Antibody mutations at an arginine-bearing site on Crl

An arginine projecting from a lysine-rich helix was the most distinctive residue at this site on sigma factor-binding protein Crl from Vibrio cholerae serotype O1. The starting antibody Fv covered that helix and a neighboring loop and strand. All structures and binding changes here were computed, and none was checked by experiment.

Target sequence: MSEMTKTPTHYRLLSTLKAMGPYLREGQCSERFYLFDCLASCVNDKKSPEKREFWGWWMELTQNEQEMSACYHIGRYTLAGDWVAEAIPESAQAEVNHTQAEFHKKLVKTLRERFEISVTVSTESAPFA

Starting Fv: VH: EVQLVESGGGLVQPGGSLRLSCAASGFTFSSYEMNWVRQAPGKGLEWVSWISKSGINAYYADSVKGRFTISRDNAKNSLSLQMNSLRDEDTAVYYCARIVDVDDWYAIDVWGQGTTVTVSS VL: DIQMTQSPSSVSASVGDRVTITCRASQGIYSFLAWYQQKPGKAPKFLIYAASSLQSGVPSRFSGSGSGTDFTLTISSLQPEDFATYYCLQTLTEYWTFGGGTKVEIK

Predicted starting complex, target first:
Amino acid sequence: MSEMTKTPTHYRLLSTLKAMGPYLREGQCSERFYLFDCLASCVNDKKSPEKREFWGWWMELTQNEQEMSACYHIGRYTLAGDWVAEAIPESAQAEVNHTQAEFHKKLVKTLRERFEISVTVSTESAPFA
Amino acid sequence: EVQLVESGGGLVQPGGSLRLSCAASGFTFSSYEMNWVRQAPGKGLEWVSWISKSGINAYYADSVKGRFTISRDNAKNSLSLQMNSLRDEDTAVYYCARIVDVDDWYAIDVWGQGTTVTVSS
Amino acid sequence: DIQMTQSPSSVSASVGDRVTITCRASQGIYSFLAWYQQKPGKAPKFLIYAASSLQSGVPSRFSGSGSGTDFTLTISSLQPEDFATYYCLQTLTEYWTFGGGTKVEIK
């Protein structure tokens, strides 16, 4: 029921979220599930570029009917191209928090302005600062 | 110049119904999201409900979900709250509230004077 | 739901005093926090958005600070017209939550 539903279609949502910036991992998105991540700071910048890992965050956005729920995770982006949830050093906390906060602000505005939908944050999300 | 005026409050028995109205003037009503917020006698503020600009989406506090319905008529610059199955704990002053976007931050910037609902057991 | 805990519940202070009110969120909310002032028998008045940004027309003696879970509202030099109850409001989620309020009494 396209016009009578209060939720955007998958295509419309994907296109809109992709346009927000370089955060969307389109190949890992599916109907009602959208993945974002951010490589916030380098674990060891003395390593060659191809051997660098990053502290950062990823966020799983799930769509349940007329709700959008964001679940944030904090950790390390490994050389294998996978995220591992783990505590980050104090030196990385400021950049992780800043990038996450700016992204969330943009996410909320985009969804409210484009689709008149508010976003909740899951109780399982990693804490913000 | 910007004004929100609530009406429709009164005395009602538990289990009864009331419909609150809010007349908006001095701004483009359809460009703003709206809230209802209530305040029980001698108590703090409690968010009740939110409605989107066009009225296609609405959210409710758990305490009122399933009993209250927020709606708007943008042609009449009117916000409404239908309250059914009223309980003693619904006794409060009910405020109509406008949501503004200030530098991409959302907040309530304009409140009405409130209308009083009393649910007597 | 995100719970907002304000403290103290009330404070008595003299004109000219510095007053600090705190608000704590049950989970991080970035800077999605607003402050409101309510005088007896009146609707609330919008003071601060984004934790620290003063709304137009609000006296400069009011300031807000904090991010994440811990926030403060400070009145640098209390005036007689500041006698009121102050509320924080979290606006991160679709379910907005007010703090319980802090009553400021002039002594």

Numbering runs sequentially along each chain, without an antibody scheme. Antibody residues are labelled heavy-chain or light-chain, and unlabelled residues belong to Crl. Each mutant was built from and compared with the reference, meaning the best design up to that point.

Mutant 1. Heavy-chain K53R+W105Y was combined with light-chain W96R. Heavy-chain K53 had formed a salt bridge with E113 and a backbone hydrogen bond to E116, heavy-chain W105 had rested on K105, and light-chain W96 had made no steady contact. The mutant ranked worse and was dropped. It could not be placed reliably on Crl, so contacts could not explain the result.

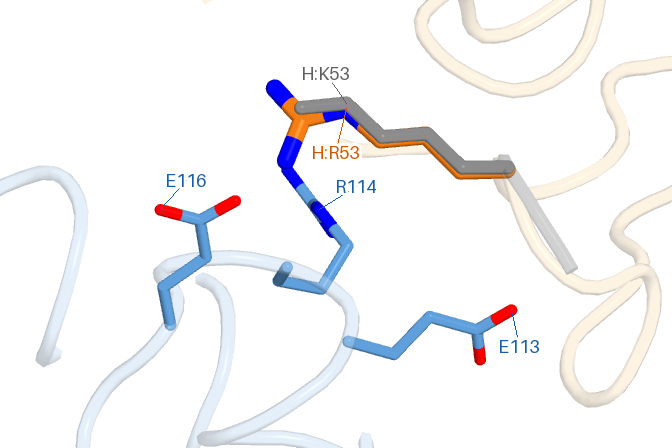
Heavy-chain K53R with Crl E113, R114 and E116, showing the old side chain in gray, the new one in orange and target residues in blue. Each close-up shows one of several predicted models, with close polar atoms joined by dashes; the discussion ignores those that don't recur across predictions.

Mutant 2. Heavy-chain N57Q came with light-chain Y30I+E94Y. The asparagine had hydrogen-bonded to the E116 backbone, the tyrosine had covered Q100, A101, H104 and F128, and the glutamate had touched T120 near the like-charged E67. Predicted affinity was about the same, and the reference stayed. Heavy-chain Q57 bonded to Q66 and S118, light-chain I30 lacked the Q100 contact, and light-chain Y94 hydrogen-bonded to R112. Gains and losses may have cancelled.

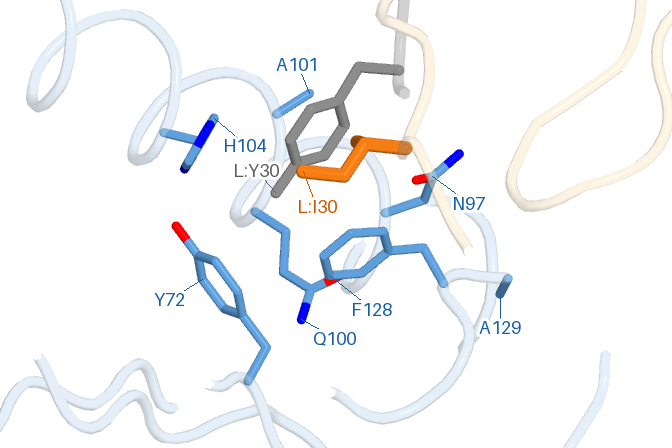
Light-chain Y30I among Crl residues including Q100, A101, H104 and F128.

Mutant 3. Light-chain G28S replaced a glycine that had only grazed F128. The mutation was computed to be unfavorable and was discarded. No dependable binding geometry emerged. The loop might need a backbone shape that glycine adopts more easily, but the contacts offered no explanation.

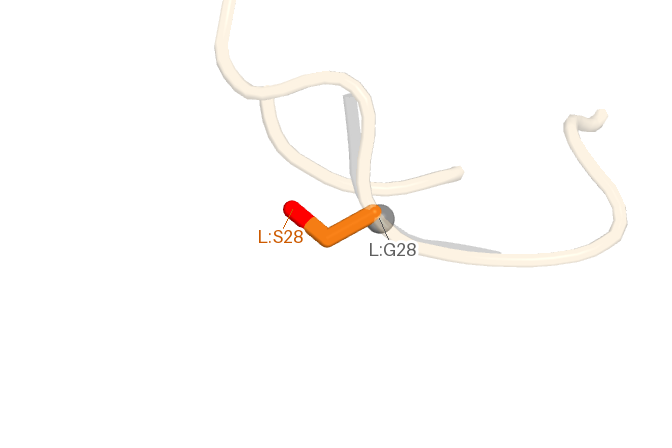
Light-chain G28S in close-up.

Mutant 4. Heavy-chain I56W+W105Y was paired with light-chain Q27T. The isoleucine had lain against K6 and E116 and the tryptophan against K105, while the glutamine had brushed V121, S122 and T123. The mutant ranked about level and was not kept. The Fv docked differently, with heavy-chain W56 on K109 and neither of the other new residues in steady contact, so this said little about the original arrangement.

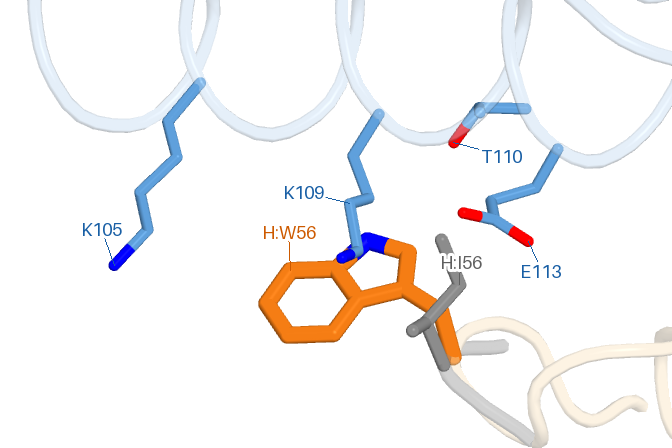
Heavy-chain I56W with Crl K105, K109, T110 and E113.

Mutant 5. Heavy-chain E33Q changed the CDR-H1 glutamate that had formed a salt bridge with R112. This mutant was predicted to bind more weakly and was set aside. Its placement was uncertain. Glutamine is about the size of glutamate but neutral, which suggested that the charge facing R112 mattered.

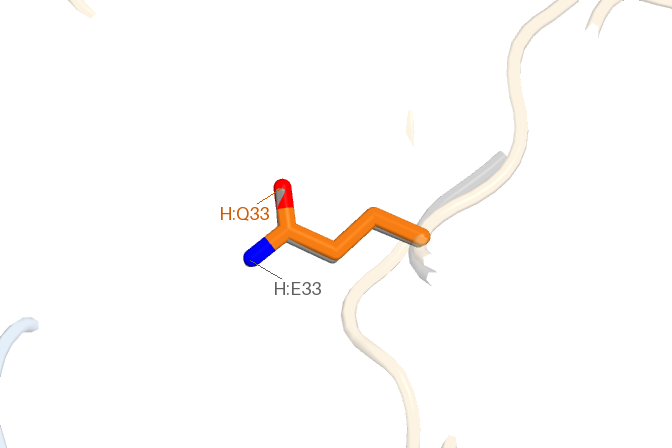
Heavy-chain E33Q in close-up.

Mutant 6. Heavy-chain K53R+I56G+W105Y altered the lysine bonded to E113 and E116, the isoleucine against K6 and E116, and the tryptophan on K105. Predicted affinity was lower, so the starting design remained the reference. The modelled complex was unreliable, and no single mutation could be blamed.

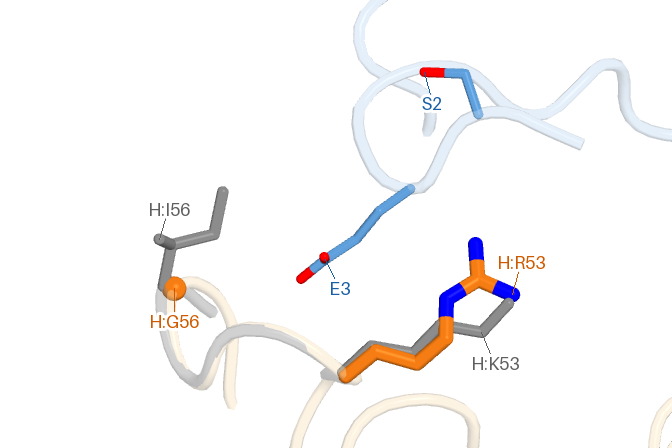
Heavy-chain K53R+I56G with Crl S2 and E3.

Mutant 7. Light-chain T93D replaced a CDR-L3 threonine that had touched V121 on the Crl strand. It ranked better and became the reference. The aspartate lay against both T120 and V121, and neighboring light-chain L92 gained a backbone hydrogen bond to H104. No new salt bridge appeared, so the benefit probably came from better seating of the loop.

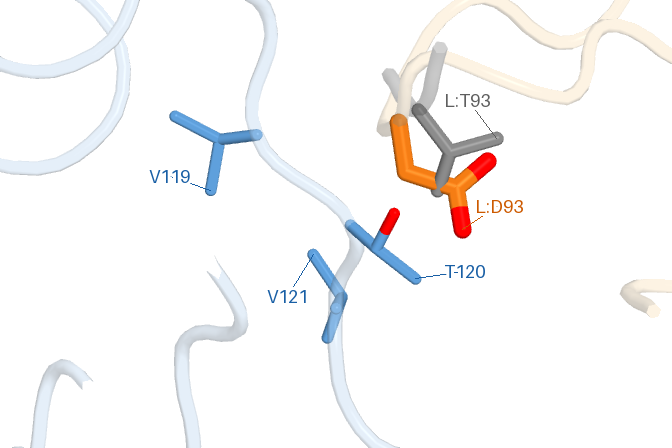
Light-chain T93D beside Crl V119, T120 and V121.

Mutant 8. Heavy-chain D101N accompanied light-chain E94D+Y95R. Heavy-chain D101 had paired with K109 while lying near the acidic E113. Light-chain E94 had contacted S118, V119 and T120 close to another acid, E67, and light-chain Y95 had hydrogen-bonded to E67 and touched T120. Predicted affinity was far higher, and all three mutations were carried forward. Light-chain D94 formed a salt bridge with R112, kept the backbone pairing with V119 and added a side-chain hydrogen bond to that backbone. Light-chain R95 rested on T120, while heavy-chain N101 had no steady contact. The new ion pair and less repulsion between acids plausibly helped, though no mutation was tested alone.

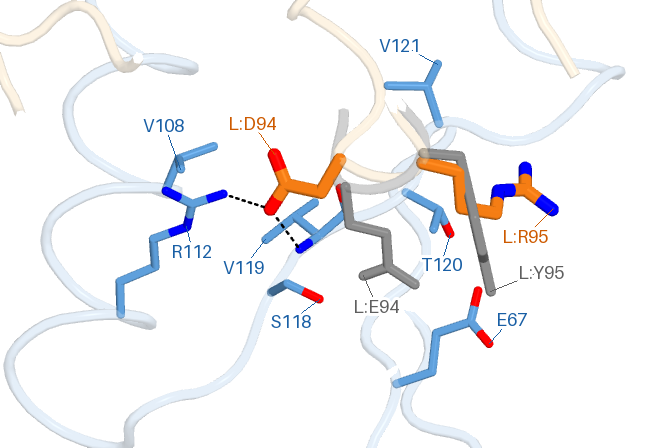
Light-chain E94D+Y95R with Crl residues including E67, R112, V119 and T120.

Mutant 9. Heavy-chain S54Y changed a CDR-H2 serine that had hydrogen-bonded to E116 through both backbone and side chain. It was expected to reduce affinity and was not retained. Tyrosine kept the backbone bond, but its side chain merely leaned on E116, and heavy-chain I56 lost M4 and K6. Depriving the carboxylate of a polar partner was a likely cost.

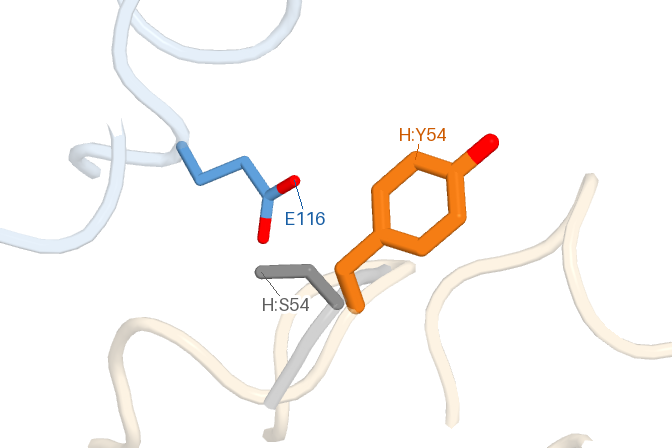
Heavy-chain S54Y next to Crl E116.

Mutant 10. Heavy-chain W105Y, this time alone, replaced the CDR-H3 tryptophan lying on K105. It was computed to be probably unfavorable, and the reference stood. Tyrosine still touched K105, although its smaller ring may have covered the lysine less well. Contacts also shifted elsewhere, leaving the cause uncertain.

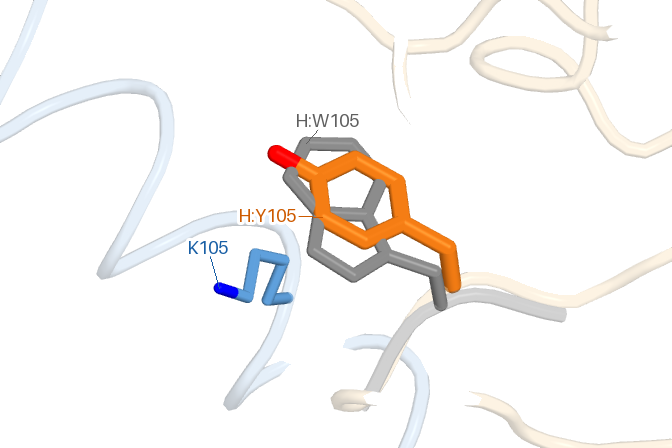
Heavy-chain W105Y beside Crl K105.

Mutant 11. Light-chain L92N changed a leucine that had nestled against H104, V121 and F128, with a backbone hydrogen bond to H104. The mutant ranked far worse and was dropped. No trustworthy complex was obtained. A polar amide was presumably a poor substitute for leucine on this largely nonpolar patch.

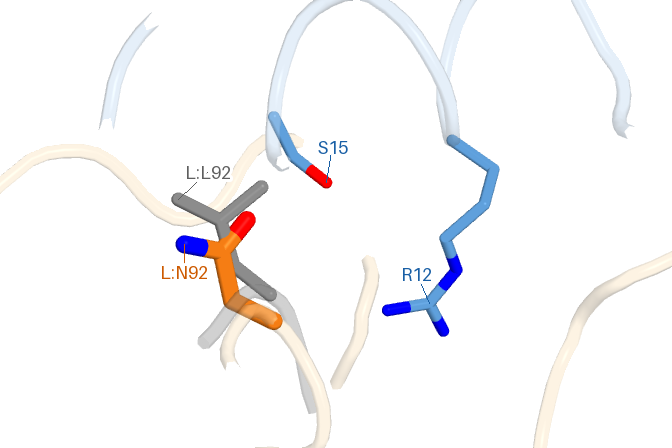
Light-chain L92N with Crl R12 and S15.

Mutant 12. Heavy-chain W105D put an acid in place of the tryptophan covering K105. It was predicted to bind more weakly, so tryptophan stayed. The aspartate formed a salt bridge with K105, while heavy-chain E33 lost its packing against R112. An ion pair competing with water apparently did not make up for a broad ring along the lysine.

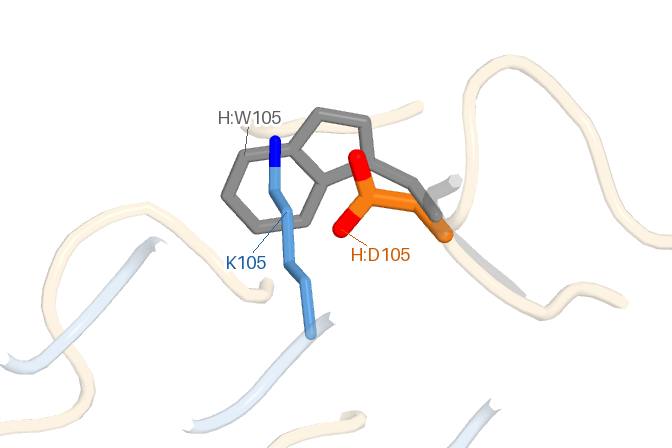
Heavy-chain W105D beside Crl K105.

Mutant 13. Heavy-chain E33D shortened the glutamate that had both lain against R112 and formed a salt bridge with it. Predicted affinity was essentially unchanged, and glutamate was retained. Aspartate preserved the salt bridge, and heavy-chain W50 took up packing on R112. Together with mutant 5, this suggested that charge mattered more than length here.

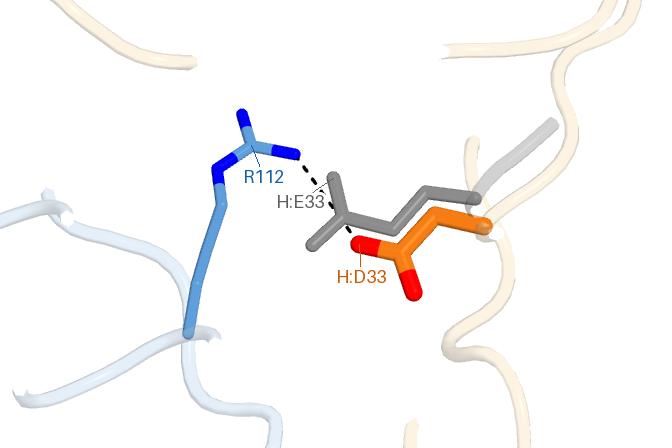
Heavy-chain E33D with Crl R112.

Mutant 14. Light-chain D93F replaced the aspartate that touched T120 and V121 and, in this reference, hydrogen-bonded to the V121 backbone. Predicted affinity was far lower, and the mutation was discarded. Phenylalanine kept only the packing on V121, while light-chain L92 lost its H104 hydrogen bond and its V121 contact. The bulky ring probably unseated the loop that aspartate had helped to settle.

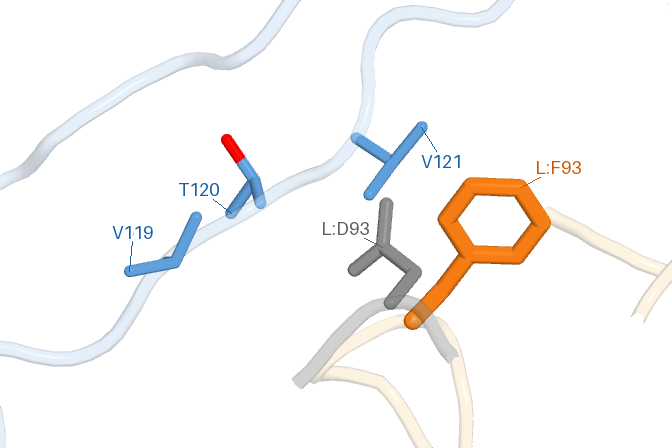
Light-chain D93F beside Crl V119, T120 and V121.

Mutant 15. Heavy-chain I56S+V102E+W105Y changed the isoleucine against M4, K6 and E116, a valine with no steady contact, and the tryptophan on K105. The combination was computed to be roughly neutral and was not adopted. Serine hydrogen-bonded to E116 and, through its backbone, to K6. Glutamate found no steady partner, and tyrosine stayed on K105. The new bonds may have offset lost packing.

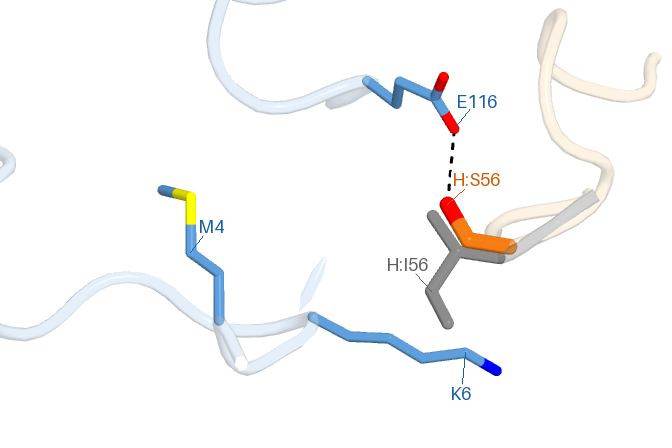
Heavy-chain I56S with Crl M4, K6 and E116.

Mutant 16. Heavy-chain I56R replaced that same isoleucine against M4, K6 and E116. Predicted affinity was probably lower, and the reference was unchanged. Arginine kept those contacts and added a salt bridge with E116, but light-chain contacts with N97 and F128 disappeared. The nearby positive charge of K6 might also have offset the new pairing.

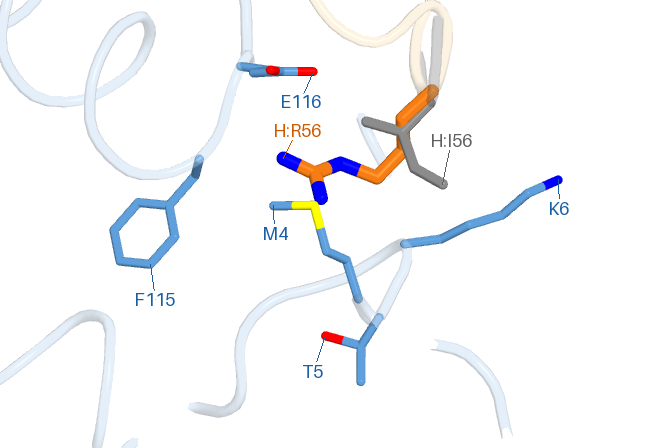
Heavy-chain I56R with Crl M4, T5, K6, F115 and E116.

Mutant 17. Heavy-chain K53R+I56S+W105Y altered a lysine that by now only skimmed E116, the isoleucine against M4, K6 and E116, and the tryptophan on K105. It ranked worse and was dropped. Arginine bonded to the R112 and E113 backbones, serine bonded to E116 and tyrosine touched K105, but heavy-chain E33 lost its packing on R112. Every mutant containing heavy-chain K53R had ranked worse, although none isolated it.

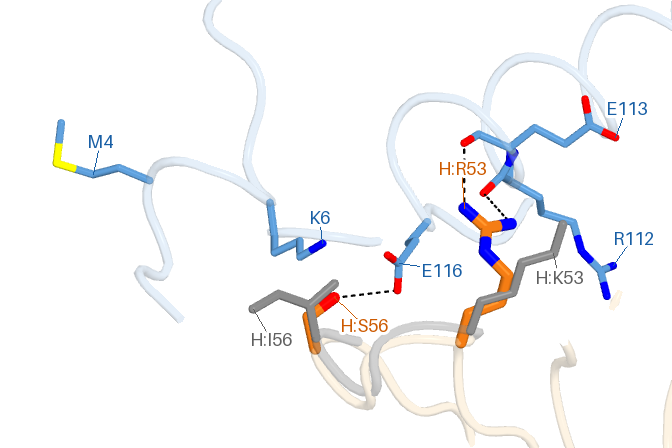
Heavy-chain K53R+I56S with Crl M4, K6, R112, E113 and E116.

Mutant 18. Heavy-chain S54R replaced the serine whose backbone and hydroxyl had bonded to E116. It ranked about the same, so serine stayed. Arginine kept the backbone bond and formed a salt bridge with E116, while heavy-chain N57 lost its bond to that residue. Unlike tyrosine, arginine supplied a replacement polar interaction, which may explain why it was tolerated.

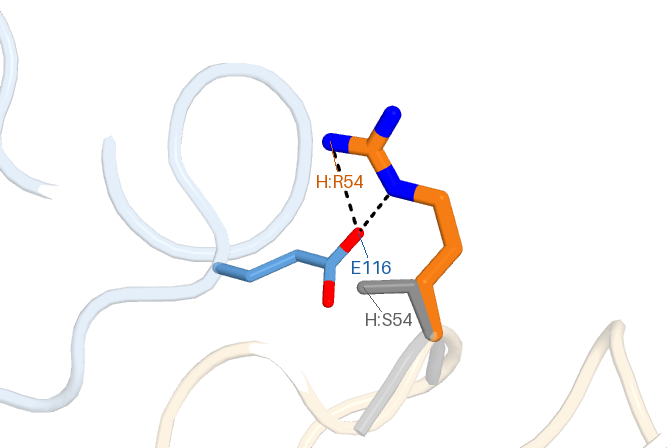
Heavy-chain S54R next to Crl E116.

Mutant 19. Light-chain Y30L changed the CDR-L1 tyrosine then resting on N97, A101 and F128. It was predicted to bind more tightly and became the reference. Leucine touched N97, Q100, A101 and P127, and light-chain F32 gained contact with A101. The smaller side chain probably let the loop fit the helix more closely.

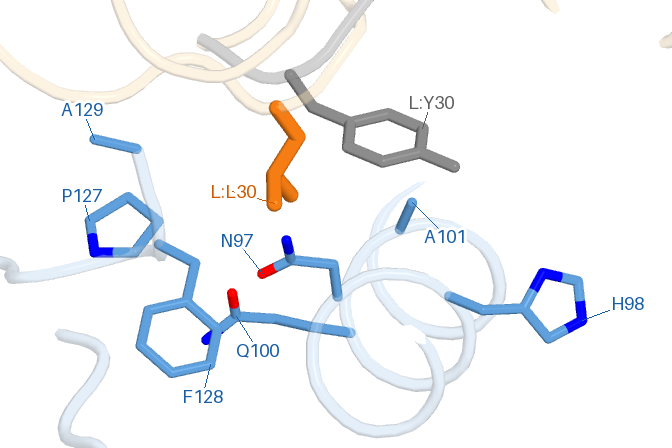
Light-chain Y30L among Crl residues including N97, Q100, A101, P127 and F128.

The best design overall was mutant 19, carrying heavy-chain D101N and light-chain Y30L+T93D+E94D+Y95R. It ranked far better than the start, and its interface was predicted with confidence.

Final Fv: VH: EVQLVESGGGLVQPGGSLRLSCAASGFTFSSYEMNWVRQAPGKGLEWVSWISKSGINAYYADSVKGRFTISRDNAKNSLSLQMNSLRDEDTAVYYCARIVNVDDWYAIDVWGQGTTVTVSS VL: DIQMTQSPSSVSASVGDRVTITCRASQGILSFLAWYQQKPGKAPKFLIYAASSLQSGVPSRFSGSGSGTDFTLTISSLQPEDFATYYCLQTLDDRWTFGGGTKVEIK

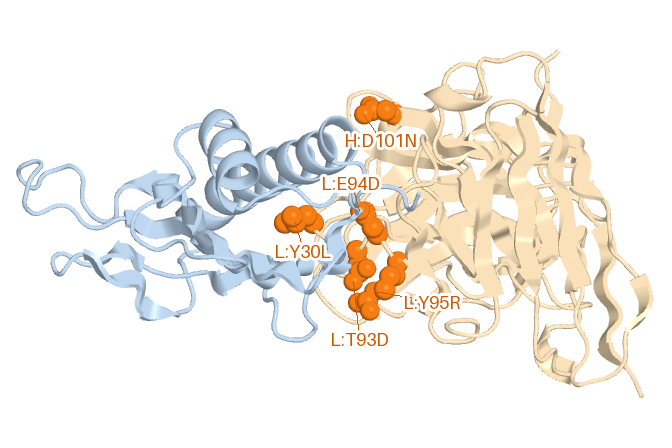
The whole final complex, with Crl in pale blue, the Fv in pale orange and side chains that differ from the start as orange spheres.

For a binder to this site, the predictions favored acids around R112: glutamate or aspartate at heavy-chain 33, and aspartate at light-chain 94, which also paired with the V119 backbone. The latter was supported only as part of a set with heavy-chain N101 and light-chain R95. They also favored aspartate at light-chain 93 along the strand, leucine at light-chain 92 against H104 and V121, and leucine at light-chain 30 over A101. Crl E116 was best served by a hydrogen-bonding partner such as serine at heavy-chain 54, and K105 by tryptophan at heavy-chain 105. Heavy-chain D104 on K109 and heavy-chain Y106 on V108 and R112 also formed part of the interface but were never varied.

The predictions argued most strongly against a polar amide at light-chain 92 and a bulky ring at light-chain 93. They also disfavored neutralizing heavy-chain 33, tyrosine at heavy-chain 54 and serine in place of light-chain G28. An extra salt bridge was not enough in itself, since those introduced at heavy-chain 54, 56 and 105 did not raise predicted affinity.